The target is an anti-sigma factor antagonist from Chloroflexota.

Target sequence: MELQTKQLNPQAVLIRINGRFDAAVVEQVKRVWIEDETIHFVVADLSETTFIDSIGLATLVSGLKSTRQRGGELILLKPTEPVKVILELTRMNMVFKMAATLDEVEALTKAS

Starting nanobody, numbered sequentially along the chain: QVQLQESGGGLVQPGGSLRLSCAASGSISSDDTVGWYRQAPGKQREPVAISQPGYAPVYAEPVKGRFTISRDNAQNKVYLQMNSLKPEDTAVYYCWLSKPGSTTTSWGQGTQVTVSS

Predicted starting complex, target first:
Amino acid sequence: MELQTKQLNPQAVLIRINGRFDAAVVEQVKRVWIEDETIHFVVADLSETTFIDSIGLATLVSGLKSTRQRGGELILLKPTEPVKVILELTRMNMVFKMAATLDEVEALTKAS
Amino acid sequence: QVQLQESGGGLVQPGGSLRLSCAASGSISSDDTVGWYRQAPGKQREPVAISQPGYAPVYAEPVKGRFTISRDNAQNKVYLQMNSLKPEDTAVYYCWLSKPGSTTTSWGQGTQVTVSS
């Protein structure tokens, strides 16, 4: 399907967005941190994401705010080249932590 | 492997216009993403514009309203129309192409644009 989730640890969830990250999937993505306050870390796996629009970007910013309020982080994993370019063009590449590998993600999502 | 060749650069006065062209040696698929980067002397390469099939182009803030990206897939060409040019637009401009889901990108050799009195 368009969205897949995986629990990485008790406080961290990975969300994989296949294809378009736009209004069609935003509500499902938001539920991950809105409906479960135990989630302090969100990993947005963008490795199969072909497009992201302003609604998708705003959703990621909202998740970043929520996770940081809980003492965690929202991390972008393996954005595709078009998504990287969009992040650079909108200056959002300076807002998010990025990871190239799952090992890097595991290091960033550990709770103390 | 697609090879890209830019042309249309040159010296222009502030307020002037240039149209950059990028010719591809292979086919540009309707599913390919294309764009333009630029690199000013002593700076890192930065994106200028991106065009994805089925979506509106996205532009860097300093060029919005002044630059327009377009393409002609039938002729394997990508264009960048640059209007109201400013000295800060001086850079080498690179055309690029990315296949869907790929981590690799094809780049052109670059064309110099100089905006000076």

All structures and binding outcomes here are computed predictions, and none has been tested experimentally.

## Variant 1: position 50

According to the structural model, mutating I to F at position 50 decreases binding. In the starting design, our first template, this CDR2 residue rests against the target's hydrophobic P82, V85 and L89. The variant yields no reliable pose, so we can only infer that the ring is too bulky here.

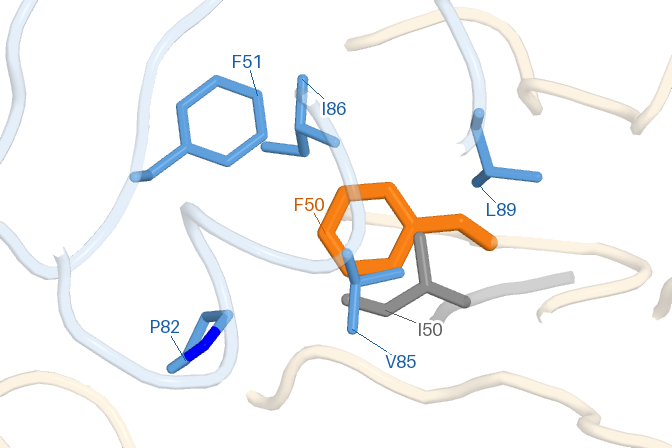
I to F at position 50 near target P82, V85 and L89, with the old side chain gray, the new one orange and the target's residues blue. Only one of the repeated predictions is pictured each time, with dashes for its possible hydrogen bonds; some don't hold up in repeat predictions, and the text doesn't count them.

## Variant 2: position 96

Should the binder carry W to I at position 96, its predicted affinity holds roughly steady. The smaller CDR3 side chain only grazes target V85, which W96 packs against. Other contacts shift, perhaps compensating: the binder loses some with target P82 and T50 but gains others with I86 and D53. We keep W96.

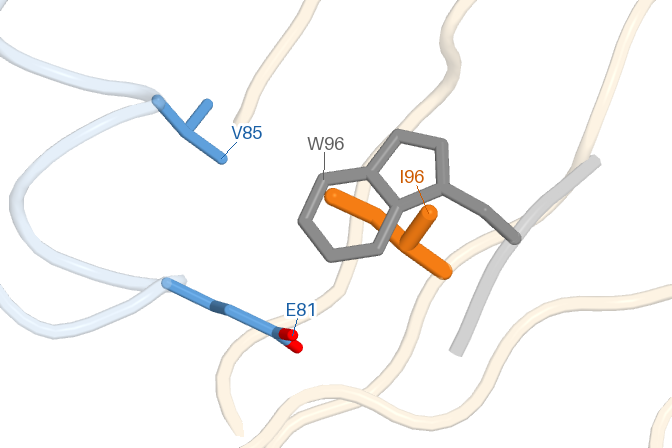
W to I at position 96, beside target E81 and V85.

## Variant 3: position 102

With S to K at position 102, the complex is predicted to bind about as tightly as the template. Neither side chain at this CDR3 position makes lasting contact with the target, so the added charge appears to have no partner. S102 stays.

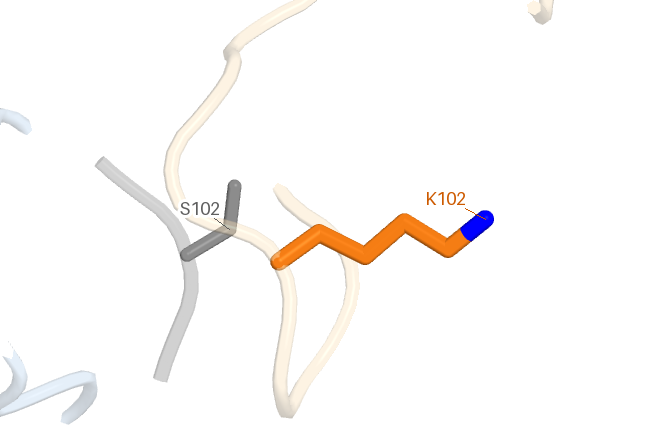
S to K at position 102, with the old binder overlaid on the new pose and no target residue close enough to draw.

## Variant 4: position 52

The model indicates that Q to L at position 52 weakens binding. Q52, in CDR2, hydrogen-bonds to the backbone of target T50. Leucine cannot make that bond and may offer too little packing in return, though the variant's pose is too uncertain to tell. We discard it.

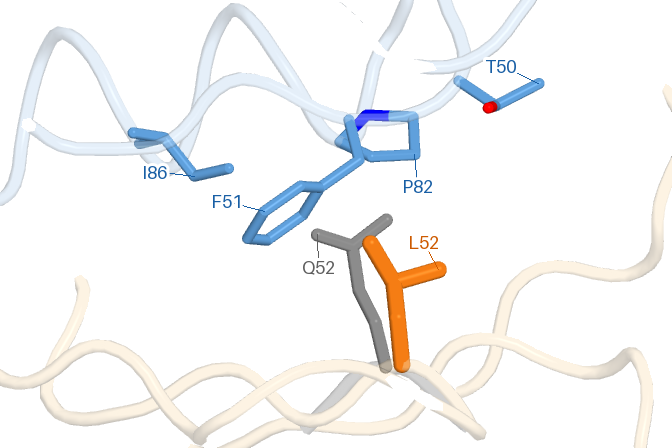
Q to L at position 52, near target T50, F51 and I86.

## Variant 5: position 55

If the binder carries Y to W at position 55, its affinity is expected to stay about level. Y55, in CDR2, hydrogen-bonds to target R20 and packs against R20 and F51, whereas tryptophan retains only F51. The pose shifts, trading hydrogen bonds with target E88 and T50 for packing on E81, P82 and I86. We keep Y55.

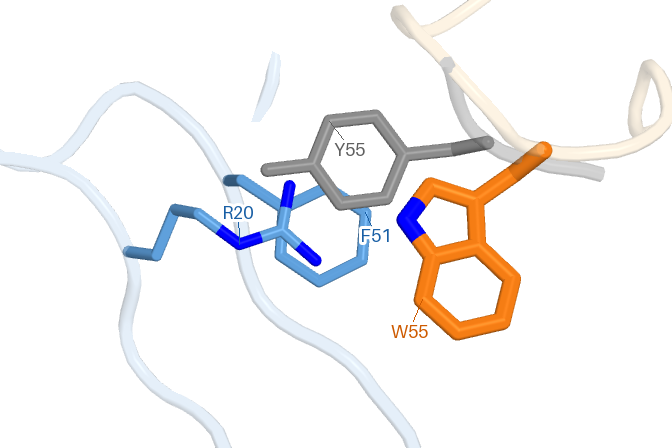
Y to W at position 55, beside target R20 and F51.

## Variant 6: position 98

The variant with S to F at position 98 is predicted to bind more tightly than the template. The small CDR3 serine merely brushes target E81 and P82, while phenylalanine packs against P82. Aromatic rings pair well with proline, which plausibly explains the gain. This variant becomes the template.

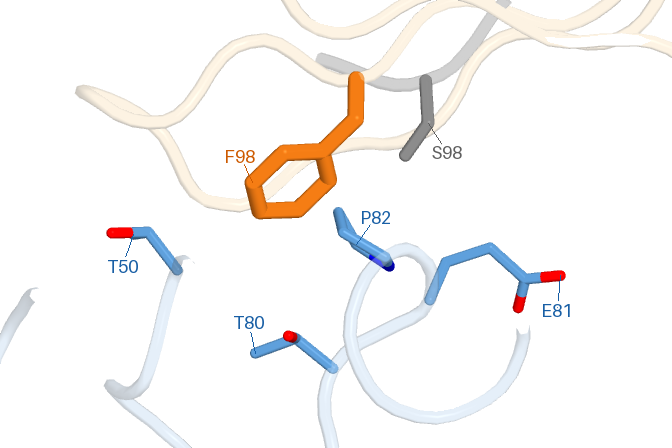
S to F at position 98, near target T50, T80, E81 and P82.

## Variant 7: position 59

In the model, Y to F at position 59 leaves binding essentially unaffected. Both rings make only glancing contact with target L89, so the hydroxyl of this CDR2 tyrosine seems to contribute little. The template is unchanged.

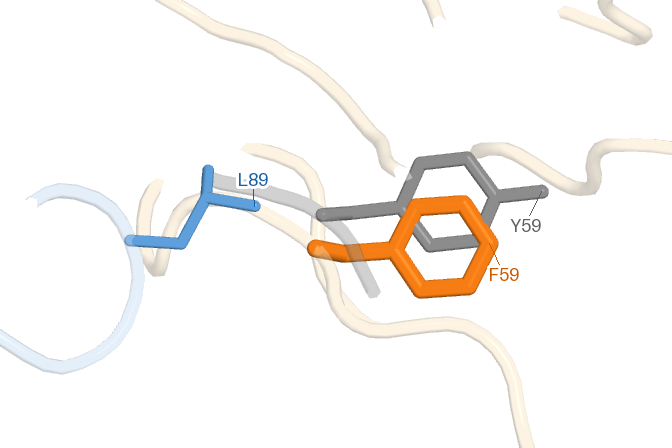
Y to F at position 59, beside target L89.

## Variant 8: position 100

Given P to T at position 100, the binder's computed affinity remains about the same. Neither residue at this CDR3 position touches the target consistently. Elsewhere, binder Y55 gains a hydrogen bond to target D22, while binder T105 loses its packing on target E81. We retain P100.

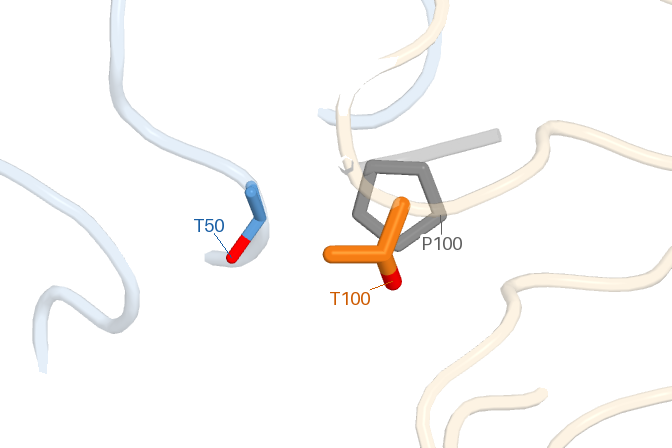
P to T at position 100, near target T50.

## Variant 9: position 98

With F to G at position 98, the modelled complex binds less tightly than the template. Glycine has no side chain to cover target P82, and it makes the backbone more flexible. Either effect could matter, but there is no dependable pose to inspect. F98 stays.

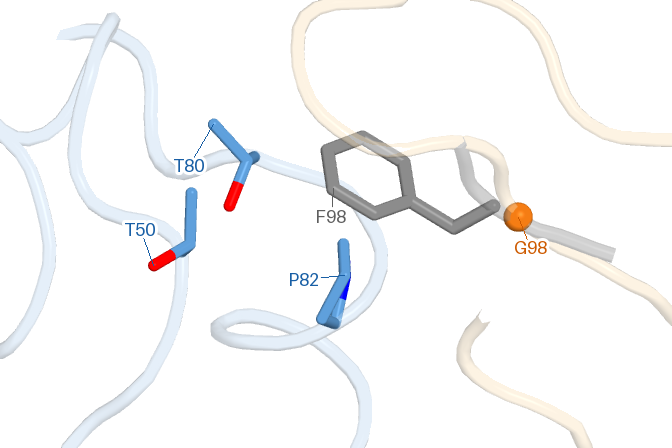
F to G at position 98, near target T50, T80 and P82.

## Variant 10: position 98

According to the model, F to P at position 98 decreases binding. The variant cannot be placed reliably on the target. Proline probably lacks the reach to cover target P82 as phenylalanine does, and it may distort the start of CDR3. We keep F98.

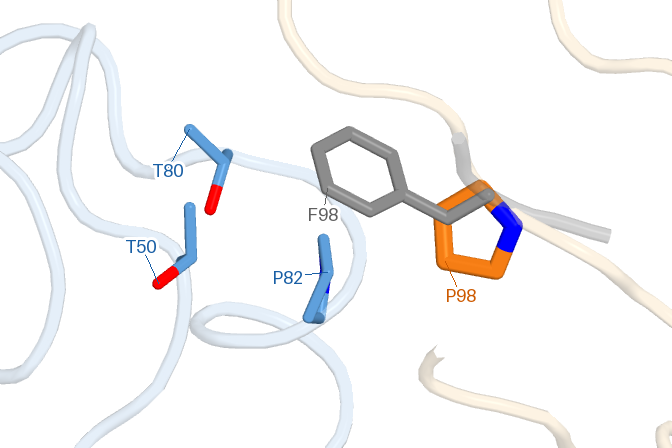
F to P at position 98, near target T50, T80 and P82.

## Variant 11: position 52

Should the binder carry Q to W at position 52, its predicted affinity falls sharply. No trustworthy pose emerges. The large, rigid indole may not fit where glutamine reaches the backbone of target T50, which would explain why it fares even worse than leucine. Q52 remains.

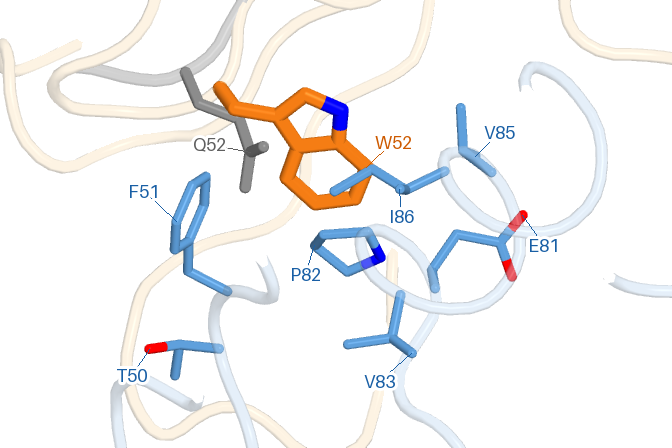
Q to W at position 52, overlaid on the earlier design's pose near target T50, F51, P82 and I86.

## Variant 12: positions 96, 98 and 100

The variant combining W to L at position 96, F to I at position 98 and P to S at position 100 is predicted to bind about as tightly as the template. L96 loses the contact with target V85, I98 packs on target E81 as well as P82, and position 100 still has no stable partner. Binder T105 also leaves target E81. Aliphatic residues seem tolerable at 96 and 98, at least in this combination, but we keep the template.

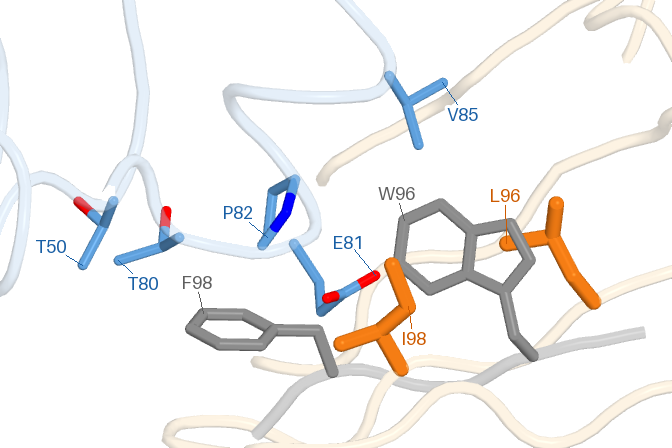
F to I at position 98 and W to L at position 96, near target E81, P82 and V85.

## Variant 13: position 96

The structural model suggests that W to D at position 96 greatly decreases binding, and it offers no credible pose. Aspartate would replace the packing on target V85 with a negative charge near target E81. Since smaller hydrophobic residues are tolerated here, charge is a likelier cause than size. W96 stays.

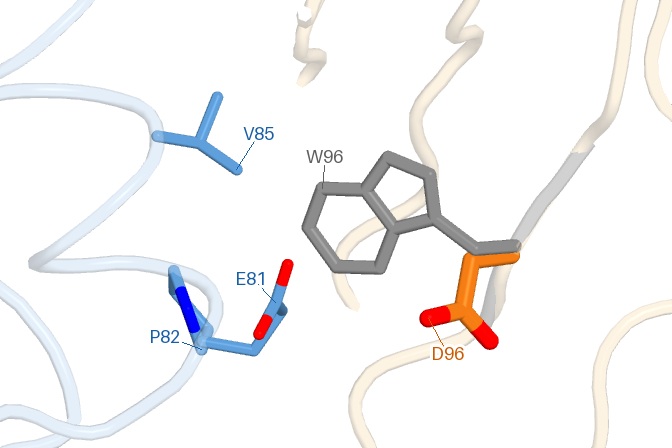
W to D at position 96, overlaid on the earlier design's pose near target E81, P82 and V85.

## Variant 14: position 52

If the binder carries Q to M at position 52, its affinity is expected to rise substantially. Methionine gives up the hydrogen bond to target T50 and packs against target F51 and I86. Binder T103 and W107 also gain contacts with target E48 and E81, respectively. Because leucine and tryptophan both lower predicted binding, hydrophobicity alone is insufficient, and methionine's slender, flexible chain probably matters. This variant is the new template.

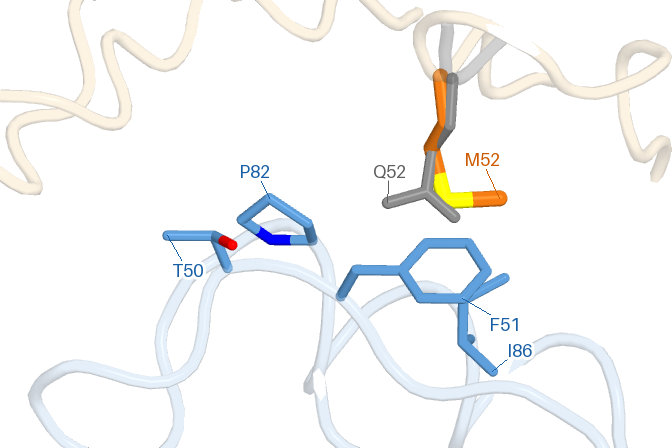
Q to M at position 52, near target T50, F51 and I86.

## Variant 15: positions 50, 55 and 98

With I to V at position 50, Y to I at position 55 and F to M at position 98, the complex is predicted to bind far less tightly than the template. In the template, I50 packs on target P82 and V85, Y55 on F51, and F98 on T50, T80 and P82. Trimming all three may remove too much packing, but the pose is unresolved and no single mutation can be blamed. None is kept.

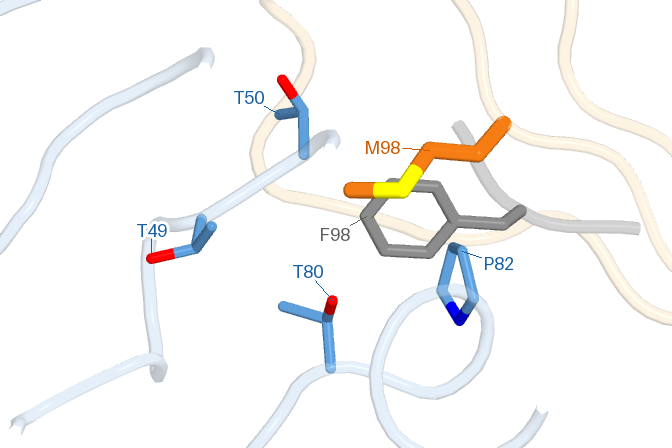
F to M at position 98, near target T50, T80 and P82.

## Variant 16: position 96

In the model, W to R at position 96 strongly decreases binding. The template's W96 now lies against target E81, P82 and V85. Arginine could in principle pair with E81, yet no convincing pose appears. Together with the aspartate result, this suggests that the largely hydrophobic site rejects charge of either sign. We keep W96.

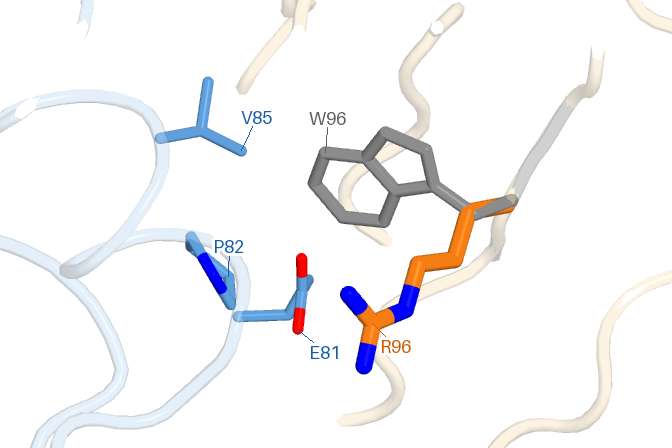
W to R at position 96, overlaid on the earlier design's pose near target E81, P82 and V85.

## Variant 17: positions 33, 100 and 103

Should the binder carry T to V at position 33, P to A at position 100 and T to K at position 103, its predicted affinity rises. V33, in CDR1, keeps threonine's contact with target P82 and adds F51. A100 packs on target T50, as the template's proline now does, and K103, in CDR3, adds a salt bridge to the existing contact with target E48.

Elsewhere, binder D31 forms a salt bridge with target R20, M52 trades target I86 for R20, and Y55 hydrogen-bonds to target D22, while W96 and T105 lose contact with target E81. Both hydrophobic packing and charge pairing may help, but we cannot separate the mutations' effects. All three are carried forward.

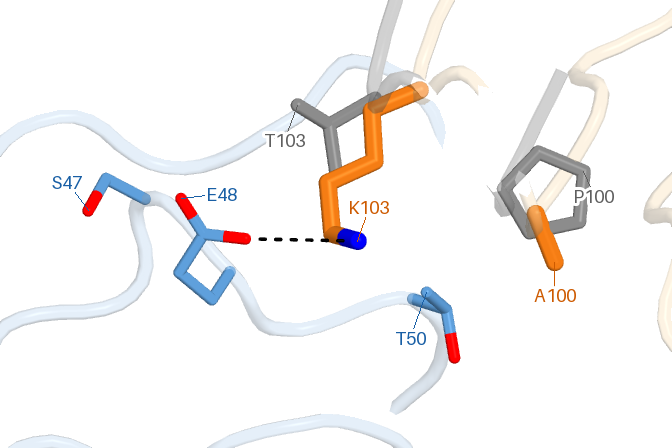
T to K at position 103 and P to A at position 100, near target S47, E48 and T50.

## The resulting design

Variant 17 is the best design overall: QVQLQESGGGLVQPGGSLRLSCAASGSISSDDVVGWYRQAPGKQREPVAISMPGYAPVYAEPVKGRFTISRDNAQNKVYLQMNSLKPEDTAVYYCWLFKAGSKTTSWGQGTQVTVSS

It differs from the start by carrying V33, M52, F98, A100 and K103. Its predicted binding is far stronger, although the modelled interface is only moderately certain.

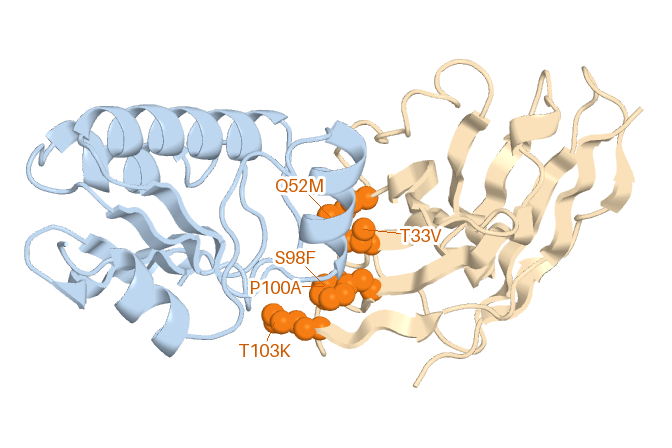
The whole final complex, with the target pale blue, the binder pale orange and side chains that differ from the start as orange spheres.

## What this target wants from a binder

The predictions favor close hydrophobic packing on the target's helical P82, V85, I86 and L89 and on its loop residue F51. Binder I50 covers the helical patch, supported by V33, W96, V58 and the framework residues Y37 and P47. The best-supported choices are a flexible methionine at position 52, against target F51, and a large hydrophobic residue such as phenylalanine at 98, against target P82. Position 96 accepts tryptophan or a smaller hydrophobic residue, and 55 accepts tyrosine or tryptophan.

Around this core, the best model pairs binder D31 with target R20, K103 with target E48, and Y55 and Y37 with target D22 and E81, respectively, though no variant isolates these polar contacts. The single mutations tried at 59, 100 and 102 make little difference.

The predictions argue against charge at binder position 96, phenylalanine at 50, leucine or tryptophan at 52, glycine or proline at 98, and shrinking 50, 55 and 98 together.